Substitutions in a nanobody designed against a Mycobacteriales PIN domain protein

The target was a PIN domain-containing protein from Mycobacteriales.

Target sequence: MSGIVFDTAAVLGWIHNHPYPQGIYWSFVEHGGIVVIPAAVLAAAEATERNRDALAVLLDAPHTLVSVLDRAAAADLGALLRRRVHSDQADMLITAAHAITEATSRGWYVLTDRAELLTQIDPKVLFDTLP

Starting nanobody, numbered sequentially along the chain: QVQLVESGGGLVRPGGSLRLSCAASGSSISIYVMGWYRQAPGKQRELVARIFRGGATIYADSVKGRFTISRDNAKNAVYLQMNSLKPEDTAVYYCNALNFGEGVEEYWGQGTQVTVSS

The two are predicted to dock like this:
């Protein structure tokens, strides 16, 4: 199964009809892939986006998966941050770490506008940069 | 504006391999989503493989596990490695460049013939 992980900017870009996140989304969906939105990323998008109907369209689409931040996922992203960042920065990096761990566990790319930050946290992360 | 020229097509026996190349000129492919399509006589053109700017890939079900798309932005080129070829892979293969910017930009090559026959 093929897929891609959306970071916060990709989610917001999609619901605002930006061409690149829309094009990526439909390319994966139309060819049997999925788009993963990490729950921490979804929380950040929910805090920012006022158009609840547009967000609901994305979330209700059959090929969109919201990945949970359960105890195992929390342990994984916590371990990543503990290795790579100072402890006083960890709280601010939860969305990035969740996107990284969801992508690396699948061997998938993150669609993001903050590739430099993701790479500093995990040099092995694969990404495609929003224009 | 980008110009695309395919090469590497030919006649091959079933089970054989070919490597298609797509040379781009006019501008860098680094901003494009690149792809290979094919069209057999009497059929509609179909997507074979697509490779995104960062390297993520999509394949048609009929070629998964047999074909590999790759890109080399430094050489301004895209490749399709085709293994375990079957007669039903016989088609003209087209390179495609797609930019999802304001007003979708799309460019096509002229095609290269692949014939899989005993």
């Amino acid at each position: 199964m093929s897929g891609i992980v959306f970071d916060t900017a990709a989610v917001l870009g999609w619901i605002h009809n930006h061409p690149y996140p829309q094009g990526i989304y439909w390319s994966f969906v139309e060819h049997g892939g999925i788009v993963v939105i990490p729950a921490a990323v979804l929380a950040a998008a929910e805090a920012t986006e006022r158009n609840r109907d547009a967000l609901a369209v994305l979330l209700d689409a059959p090929h969109t998966l919201v990945s949970v931040l359960d105890r195992a996922a929390a342990a994984d992203l916590g371990a990543l941050l503990r290795r790579r960042v100072h402890s006083d920065q960890a709280d601010m990096l939860i969305t990035a770490a969740h996107a990284i761990t969801e992508a690396t566990s699948r061997g998938w790319y993150v669609l993001t506008d903050r590739a430099e930050l993701l790479t500093q946290i995990d040099p092995k992360v694969l990404f495609d940069t929003l224009p | 504006q980008v110009q695309l020229v395919e090469s590497g097509g030919g006649l091959v026996r079933p089970g054989g391999s070919l490597r298609l190349s797509c040379a781009a000129s006019g501008s860098s492919i680094s901003i494009y989503v690149m792809g290979w399509y094919r069209q057999a006589p009497g059929k509609q053109r179909e997507l074979v493989a697509r490779i995104f700017r960062g390297g993520a890939t999509i394949y048609a079900d009929s070629v998964k596990g047999r074909f590999t798309i790759s890109r080399d932005n430094a050489k301004n080129a895209v490749y399709l490695q085709m293994n375990s070829l079957k007669p039903e892979d016989t088609a003209v293969y087209y390179c495609n460049a797609l930019n999802f910017g304001e007003g979708v930009e799309e460019y096509w090559g002229q095609g290269t013939q692949v014939t899989v026959s005993s």

All structures and binding effects described here, however plausible, were computed rather than measured.

Mutant 1. Arg53Lys with Gly55Asp, both in CDR2, was predicted to impair binding severely. In the parent sequence, Arg53 lay against target Tyr20 and hydrogen-bonded to the backbone of target Thr129, while Gly55 only grazed target Tyr109. The mutant could not be placed reliably on the target. Lysine keeps the charge but lacks arginine's flat, multi-donor tip, and aspartate restricts a flexible backbone position, so either could have been responsible.

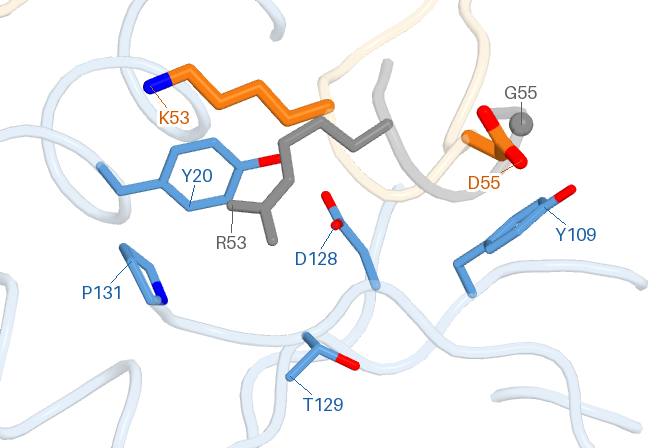
Arg53Lys and Gly55Asp near target Tyr20, Tyr109 and Thr129, with old side chains in gray, new ones in orange and target residues in blue. Only one of the repeated predictions is pictured each time, with dashes for its possible hydrogen bonds; the text counts only contacts that most of the models share.

Mutant 2. Phe100Val, in CDR3, ranked far worse than the parent sequence. Phe100 had covered Pro19, Tyr20 and Gly23 on a target helix, and with valine no dependable binding mode emerged. Target Gly23 has no side chain to meet the binder, so a short, branched residue probably could not reach far enough to cover this patch.

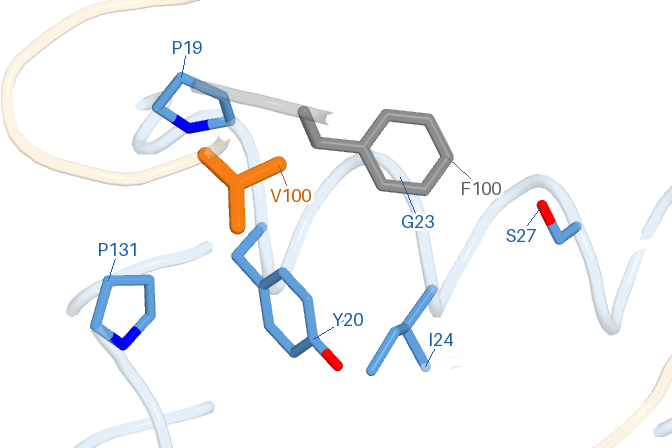
Phe100Val beside target Pro19, Tyr20 and Gly23.

Mutant 3. With Gly54Leu and Ile58Ala in CDR2, the modelled interface deteriorated sharply. The Gly54 backbone had hydrogen-bonded to target Tyr109, and Ile58 had rested on target Ser27, Phe28 and His31. The mutant's placement was uncertain. Alanine removes most of the nonpolar surface at position 58 and leucine might have disturbed the loop, but their effects were not separated.

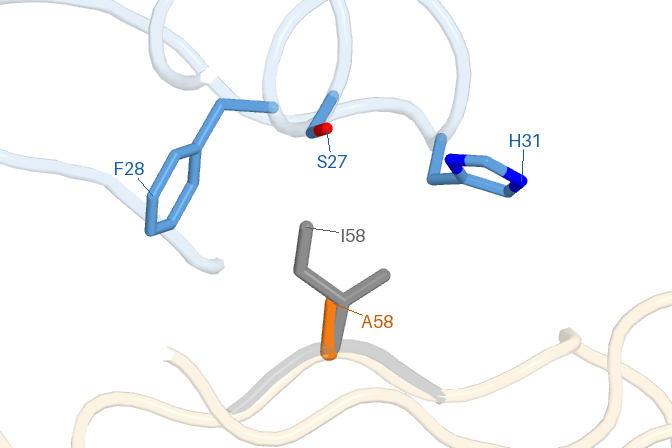
Ile58Ala, laid onto the parent's pose, with target Ser27, Phe28 and His31.

Mutant 4. Phe52Leu in CDR2, combined with Phe100Val, was predicted to bind far worse. The two rings had covered successive stretches of the target helix, Phe52 at Ile24, Ser27 and Phe28, and Phe100 at Pro19, Tyr20 and Gly23. No credible complex was obtained. Because Phe100Val had been very damaging alone, this mutant said little about leucine at position 52.

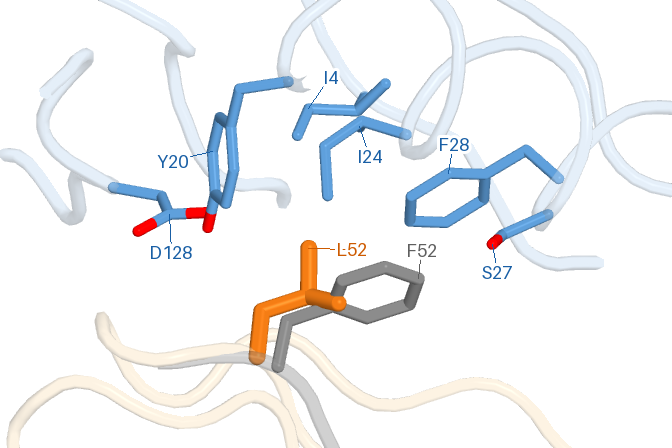
Phe52Leu among target Tyr20, Ile24, Ser27 and Phe28.

Mutant 5. Gly55Glu in CDR2 and Gly101Ile in CDR3 were together predicted to be highly damaging. The glycines had only brushed target Tyr109 and Pro19, respectively, so lost contacts hardly explained why the mutant found no reliable position. The larger residues may have caused crowding or altered the shape of a loop.

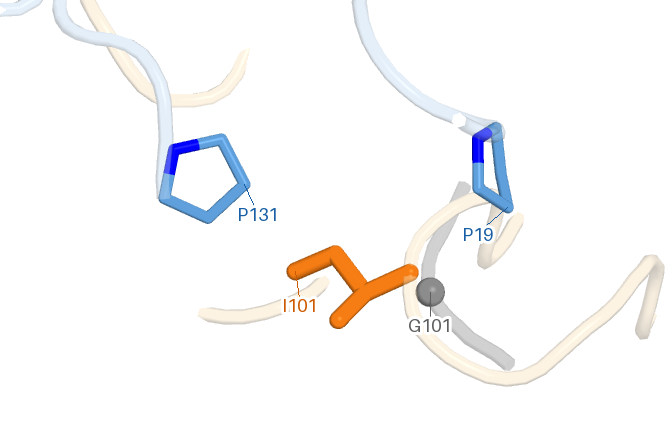
Gly101Ile near target Pro19 and Pro131.

Mutant 6. Phe52Asp with Ile58Phe ranked far worse. Both original side chains had leaned on target Ser27 and Phe28, with Phe52 also reaching Ile24 and Ile58 reaching His31. The mutant's binding mode was unresolved. Burying a carboxylate against nonpolar residues is usually costly, and the ring at position 58 may also have been too large.

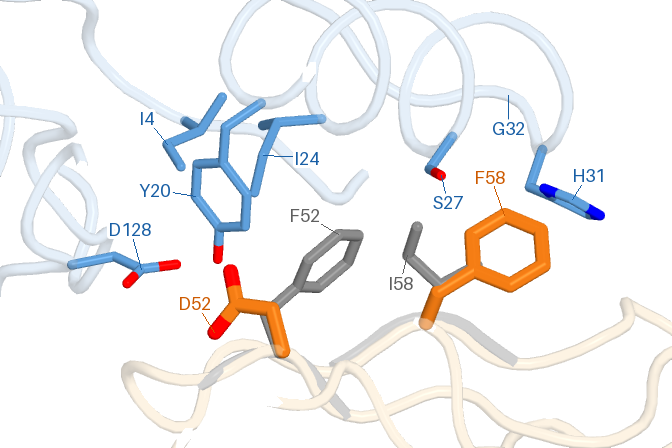
Phe52Asp and Ile58Phe, laid onto the parent's pose, near target Ile24, Ser27 and His31.

Mutant 7. Arg53Thr with Ile58Pro was predicted to impair binding greatly. No trustworthy arrangement replaced the contacts of Arg53 with target Tyr20 and Thr129, or those of Ile58 with the target helix. Threonine is probably too short to span the arginine's two partners, while proline removes a backbone hydrogen-bond donor and could have distorted the nanobody's strand.

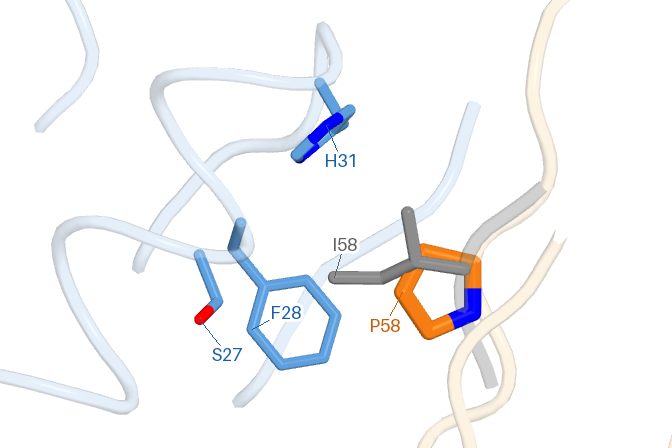
Ile58Pro, laid onto the parent's pose, beside target Ser27, Phe28 and His31.

Mutant 8. Glu102Tyr, in CDR3, was predicted to be tolerated, with little change in rank. Neither residue made a persistent contact with the target, which probably explained why exchanging a charge for an aromatic ring mattered so little. The starting design remained the parent sequence.

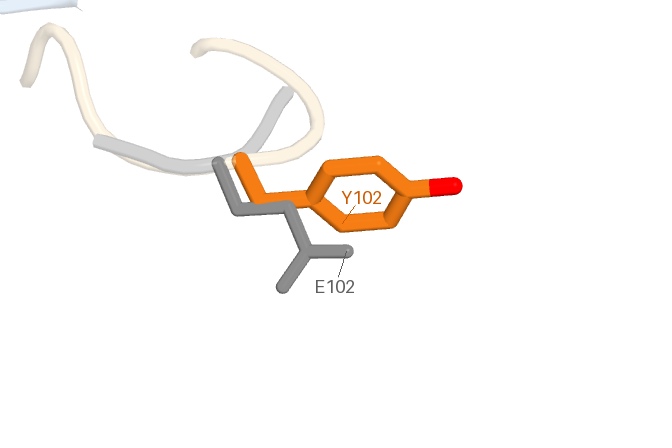
Glu102Tyr, with no target residue close enough to be drawn.

Mutant 9. Arg50Leu with Gly54Ile, both in CDR2, was predicted to bind much worse. Arg50 had hydrogen-bonded to target Ser27, and the Gly54 backbone to target Tyr109. The mutant had no well-defined place on the target. Leucine's side chain cannot form the bond to serine, and the branched isoleucine may have strained the loop, although neither was tested alone.

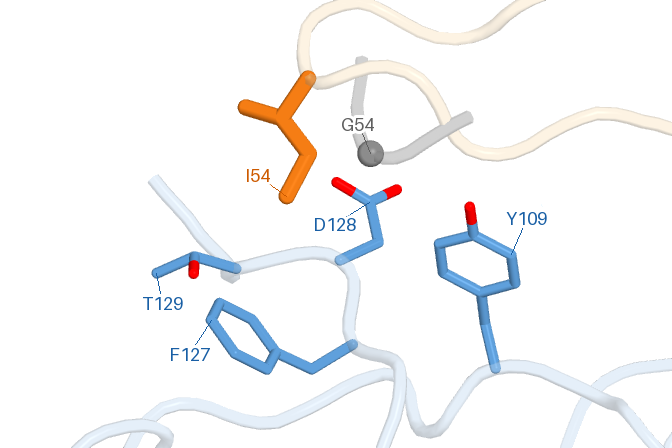
Gly54Ile near target Tyr109, Phe127, Asp128 and Thr129.

Mutant 10. With Phe100Tyr and Gly101Gln, the modelled interface improved greatly. Tyr100 covered target Pro19, Tyr20 and Gly23 as phenylalanine had, whereas Gln101 had no stable contact in place of glycine's slight touch on target Pro19. Elsewhere, framework Lys64 gained a hydrogen bond to the backbone of target His31. The retained ring presumably preserved the packing, but the local contacts did not explain so large a gain, and neither substitution could be credited alone. This mutant became the parent sequence.

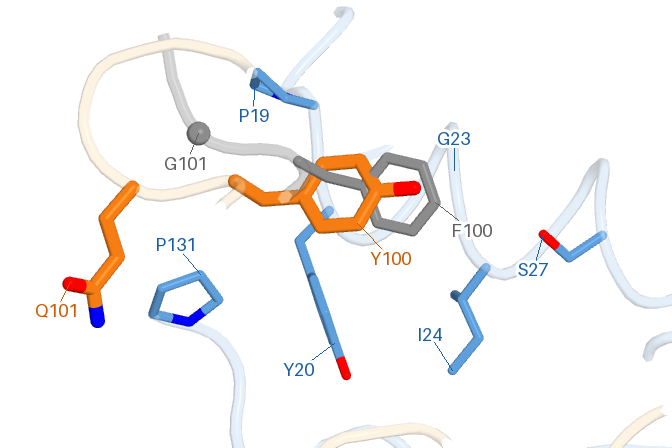
Phe100Tyr and Gly101Gln near target Pro19, Tyr20, Gly23 and Pro131.

Mutant 11. Ile58Val was predicted to improve binding. Valine kept the contacts with target Ser27 and Phe28 but gave up the one with His31. Being one carbon shorter and similarly branched, it may have fitted the helix more comfortably while preserving nonpolar packing, though the contacts alone did not show why it ranked higher. The substitution was carried forward.

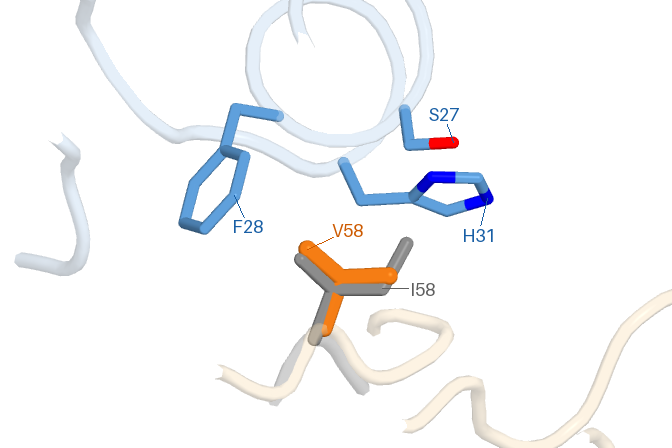
Ile58Val against target Ser27, Phe28 and His31.

Mutant 12. Phe52Val with Ala56Pro, both in CDR2, ranked far below the parent sequence. Phe52 had lain across target Ile24, Ser27 and Phe28, and Ala56 had nestled against target Phe28 and Tyr109. The mutant could not be positioned with confidence. Valine may have left a gap over the helix, or proline may have bent the loop out of register.

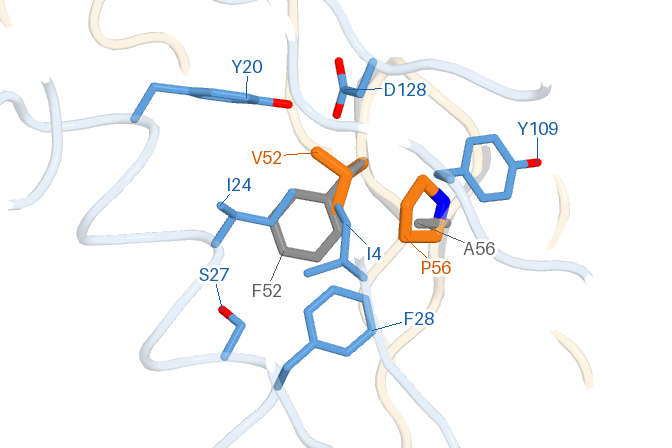
Phe52Val and Ala56Pro, laid onto the parent's pose, near target Ile24, Ser27, Phe28 and Tyr109.

Mutant 13. Gly54Glu with Tyr59Asp, both in CDR2, was predicted to leave binding about the same. In this parent, Gly54 only skimmed target Tyr109, Phe127 and Asp128. Glu54 packed against the latter two and hydrogen-bonded to Tyr109 through its own backbone, while nanobody Phe52 gained contact with target Tyr20. Position 59 remained in marginal contact with target His31. Position 54 could therefore accommodate a side chain, although an acid near target Asp128 may have offset the added packing. Neither substitution was kept.

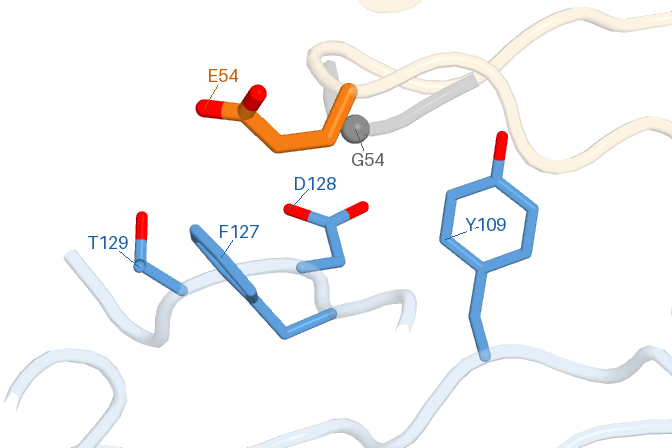
Gly54Glu beside target Tyr109, Phe127 and Asp128.

Mutant 14. Arg50Pro with Gly54Asn was predicted to be very damaging. Proline could not supply the hydrogen bond from Arg50 to target Ser27, and no reliable complex was found. Since position 54 had accepted glutamate, the lost arginine or a proline-distorted strand seemed the likelier cause, but a contribution from asparagine was not excluded.

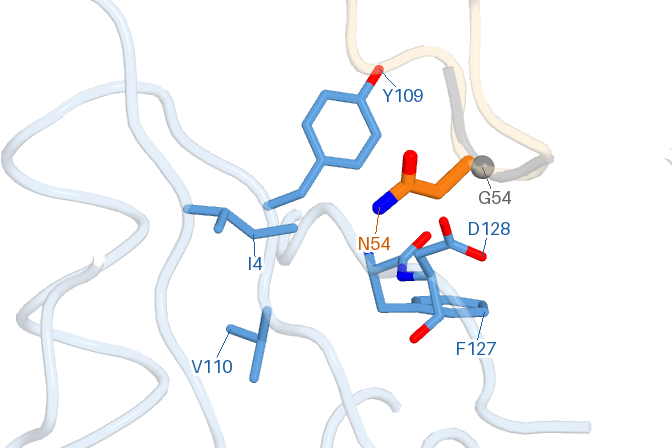
Gly54Asn, laid onto the parent's pose, near target Tyr109, Phe127 and Asp128.

Mutant 15. Leu98Ile with Tyr100Met, both in CDR3, was predicted to be advantageous. Tyr100 had packed against target Pro19 and Tyr20 in this parent, and Met100 covered Gly23 as well. The backbone of nanobody Arg53 also gained a hydrogen bond to target Tyr20. A long, flexible methionine may follow the helix surface closely, suggesting that reach mattered more than aromaticity. Position 98 had no lasting target contact with either residue, but an indirect effect remained possible. Both substitutions entered the parent sequence.

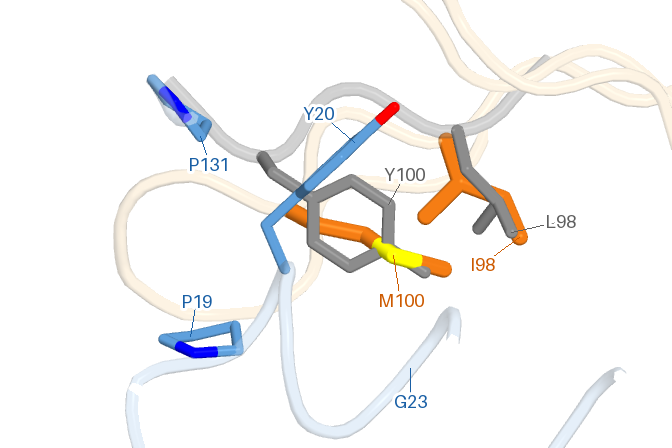
Leu98Ile and Tyr100Met, with target Pro19, Tyr20, Gly23 and Pro131.

Mutant 16. Thr57Ile, in CDR2, ranked about level with the parent sequence. Both residues made only glancing contact with target Phe28, so the extra nonpolar surface apparently found little to bury. Nanobody Arg53 picked up a contact with target Pro131 without an evident benefit, and the substitution was not retained.

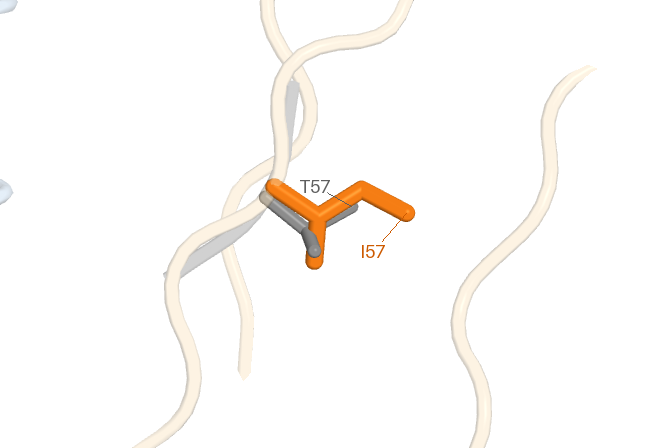
Thr57Ile, with no target residue near enough to be shown.

Mutant 17. Phe52Asp with Gly54Arg was predicted to bind worse. Phe52 had covered target Tyr20, Gly23, Ile24 and Ser27, and the Gly54 backbone had hydrogen-bonded to target Asp128. The mutant adopted a different pose, in which Asp52 merely grazed target Thr129 and Arg54 target Pro131. Losing the ring plausibly released CDR2 from the helix, although the arginine may have contributed.

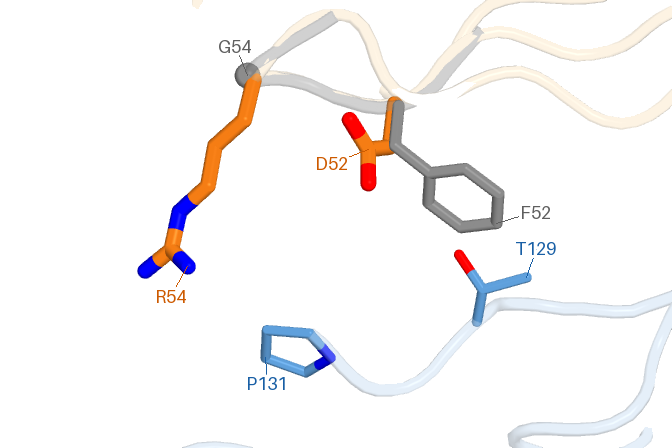
Phe52Asp and Gly54Arg, with the old binder laid onto the new pose, near target Thr129 and Pro131.

The best design was mutant 15, which differed from the start by Ile58Val, Leu98Ile, Phe100Met and Gly101Gln. It was predicted to bind far better than the starting nanobody, and its interface was modelled with confidence.

Final sequence: QVQLVESGGGLVRPGGSLRLSCAASGSSISIYVMGWYRQAPGKQRELVARIFRGGATVYADSVKGRFTISRDNAKNAVYLQMNSLKPEDTAVYYCNAINMQEGVEEYWGQGTQVTVSS

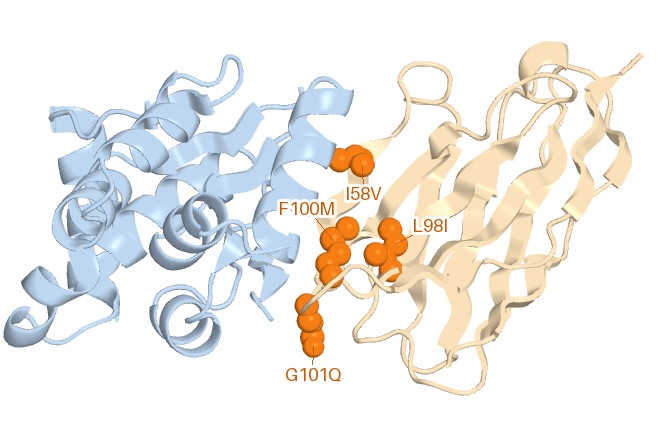
The final complex, with the target in pale blue, the binder in pale orange and side chains that differ from the start as orange spheres.

Overall, the predictions favored nonpolar coverage of the target helix from Pro19 to Phe28, flanked by hydrogen bonds. On the nanobody, this meant a long or aromatic residue at position 100 over target Pro19, Tyr20 and Gly23, Phe52 across the middle of the helix, and a compact, branched Val58 against target Ser27 and Phe28. Ala56 packed against target Phe28 and Tyr109, and Gln101 reached target Pro131 in the final model. The untested Val33 and Leu47 rested on target Tyr20 and His31, respectively. Hydrogen bonds linked Arg50 to target Ser27, Arg53 to target Tyr20 and Thr129, the Gly54 backbone to target Asp128, and Lys64 to the backbone of target His31.

The predictions most directly disfavored valine at position 100. They also argued against replacing Phe52, Arg50 or Arg53, substituting Gly55 with an acid, or introducing proline into CDR2, although that evidence came entirely from paired substitutions. Peripheral positions 57, 59 and 102 accepted the changes tried, with no predicted gain.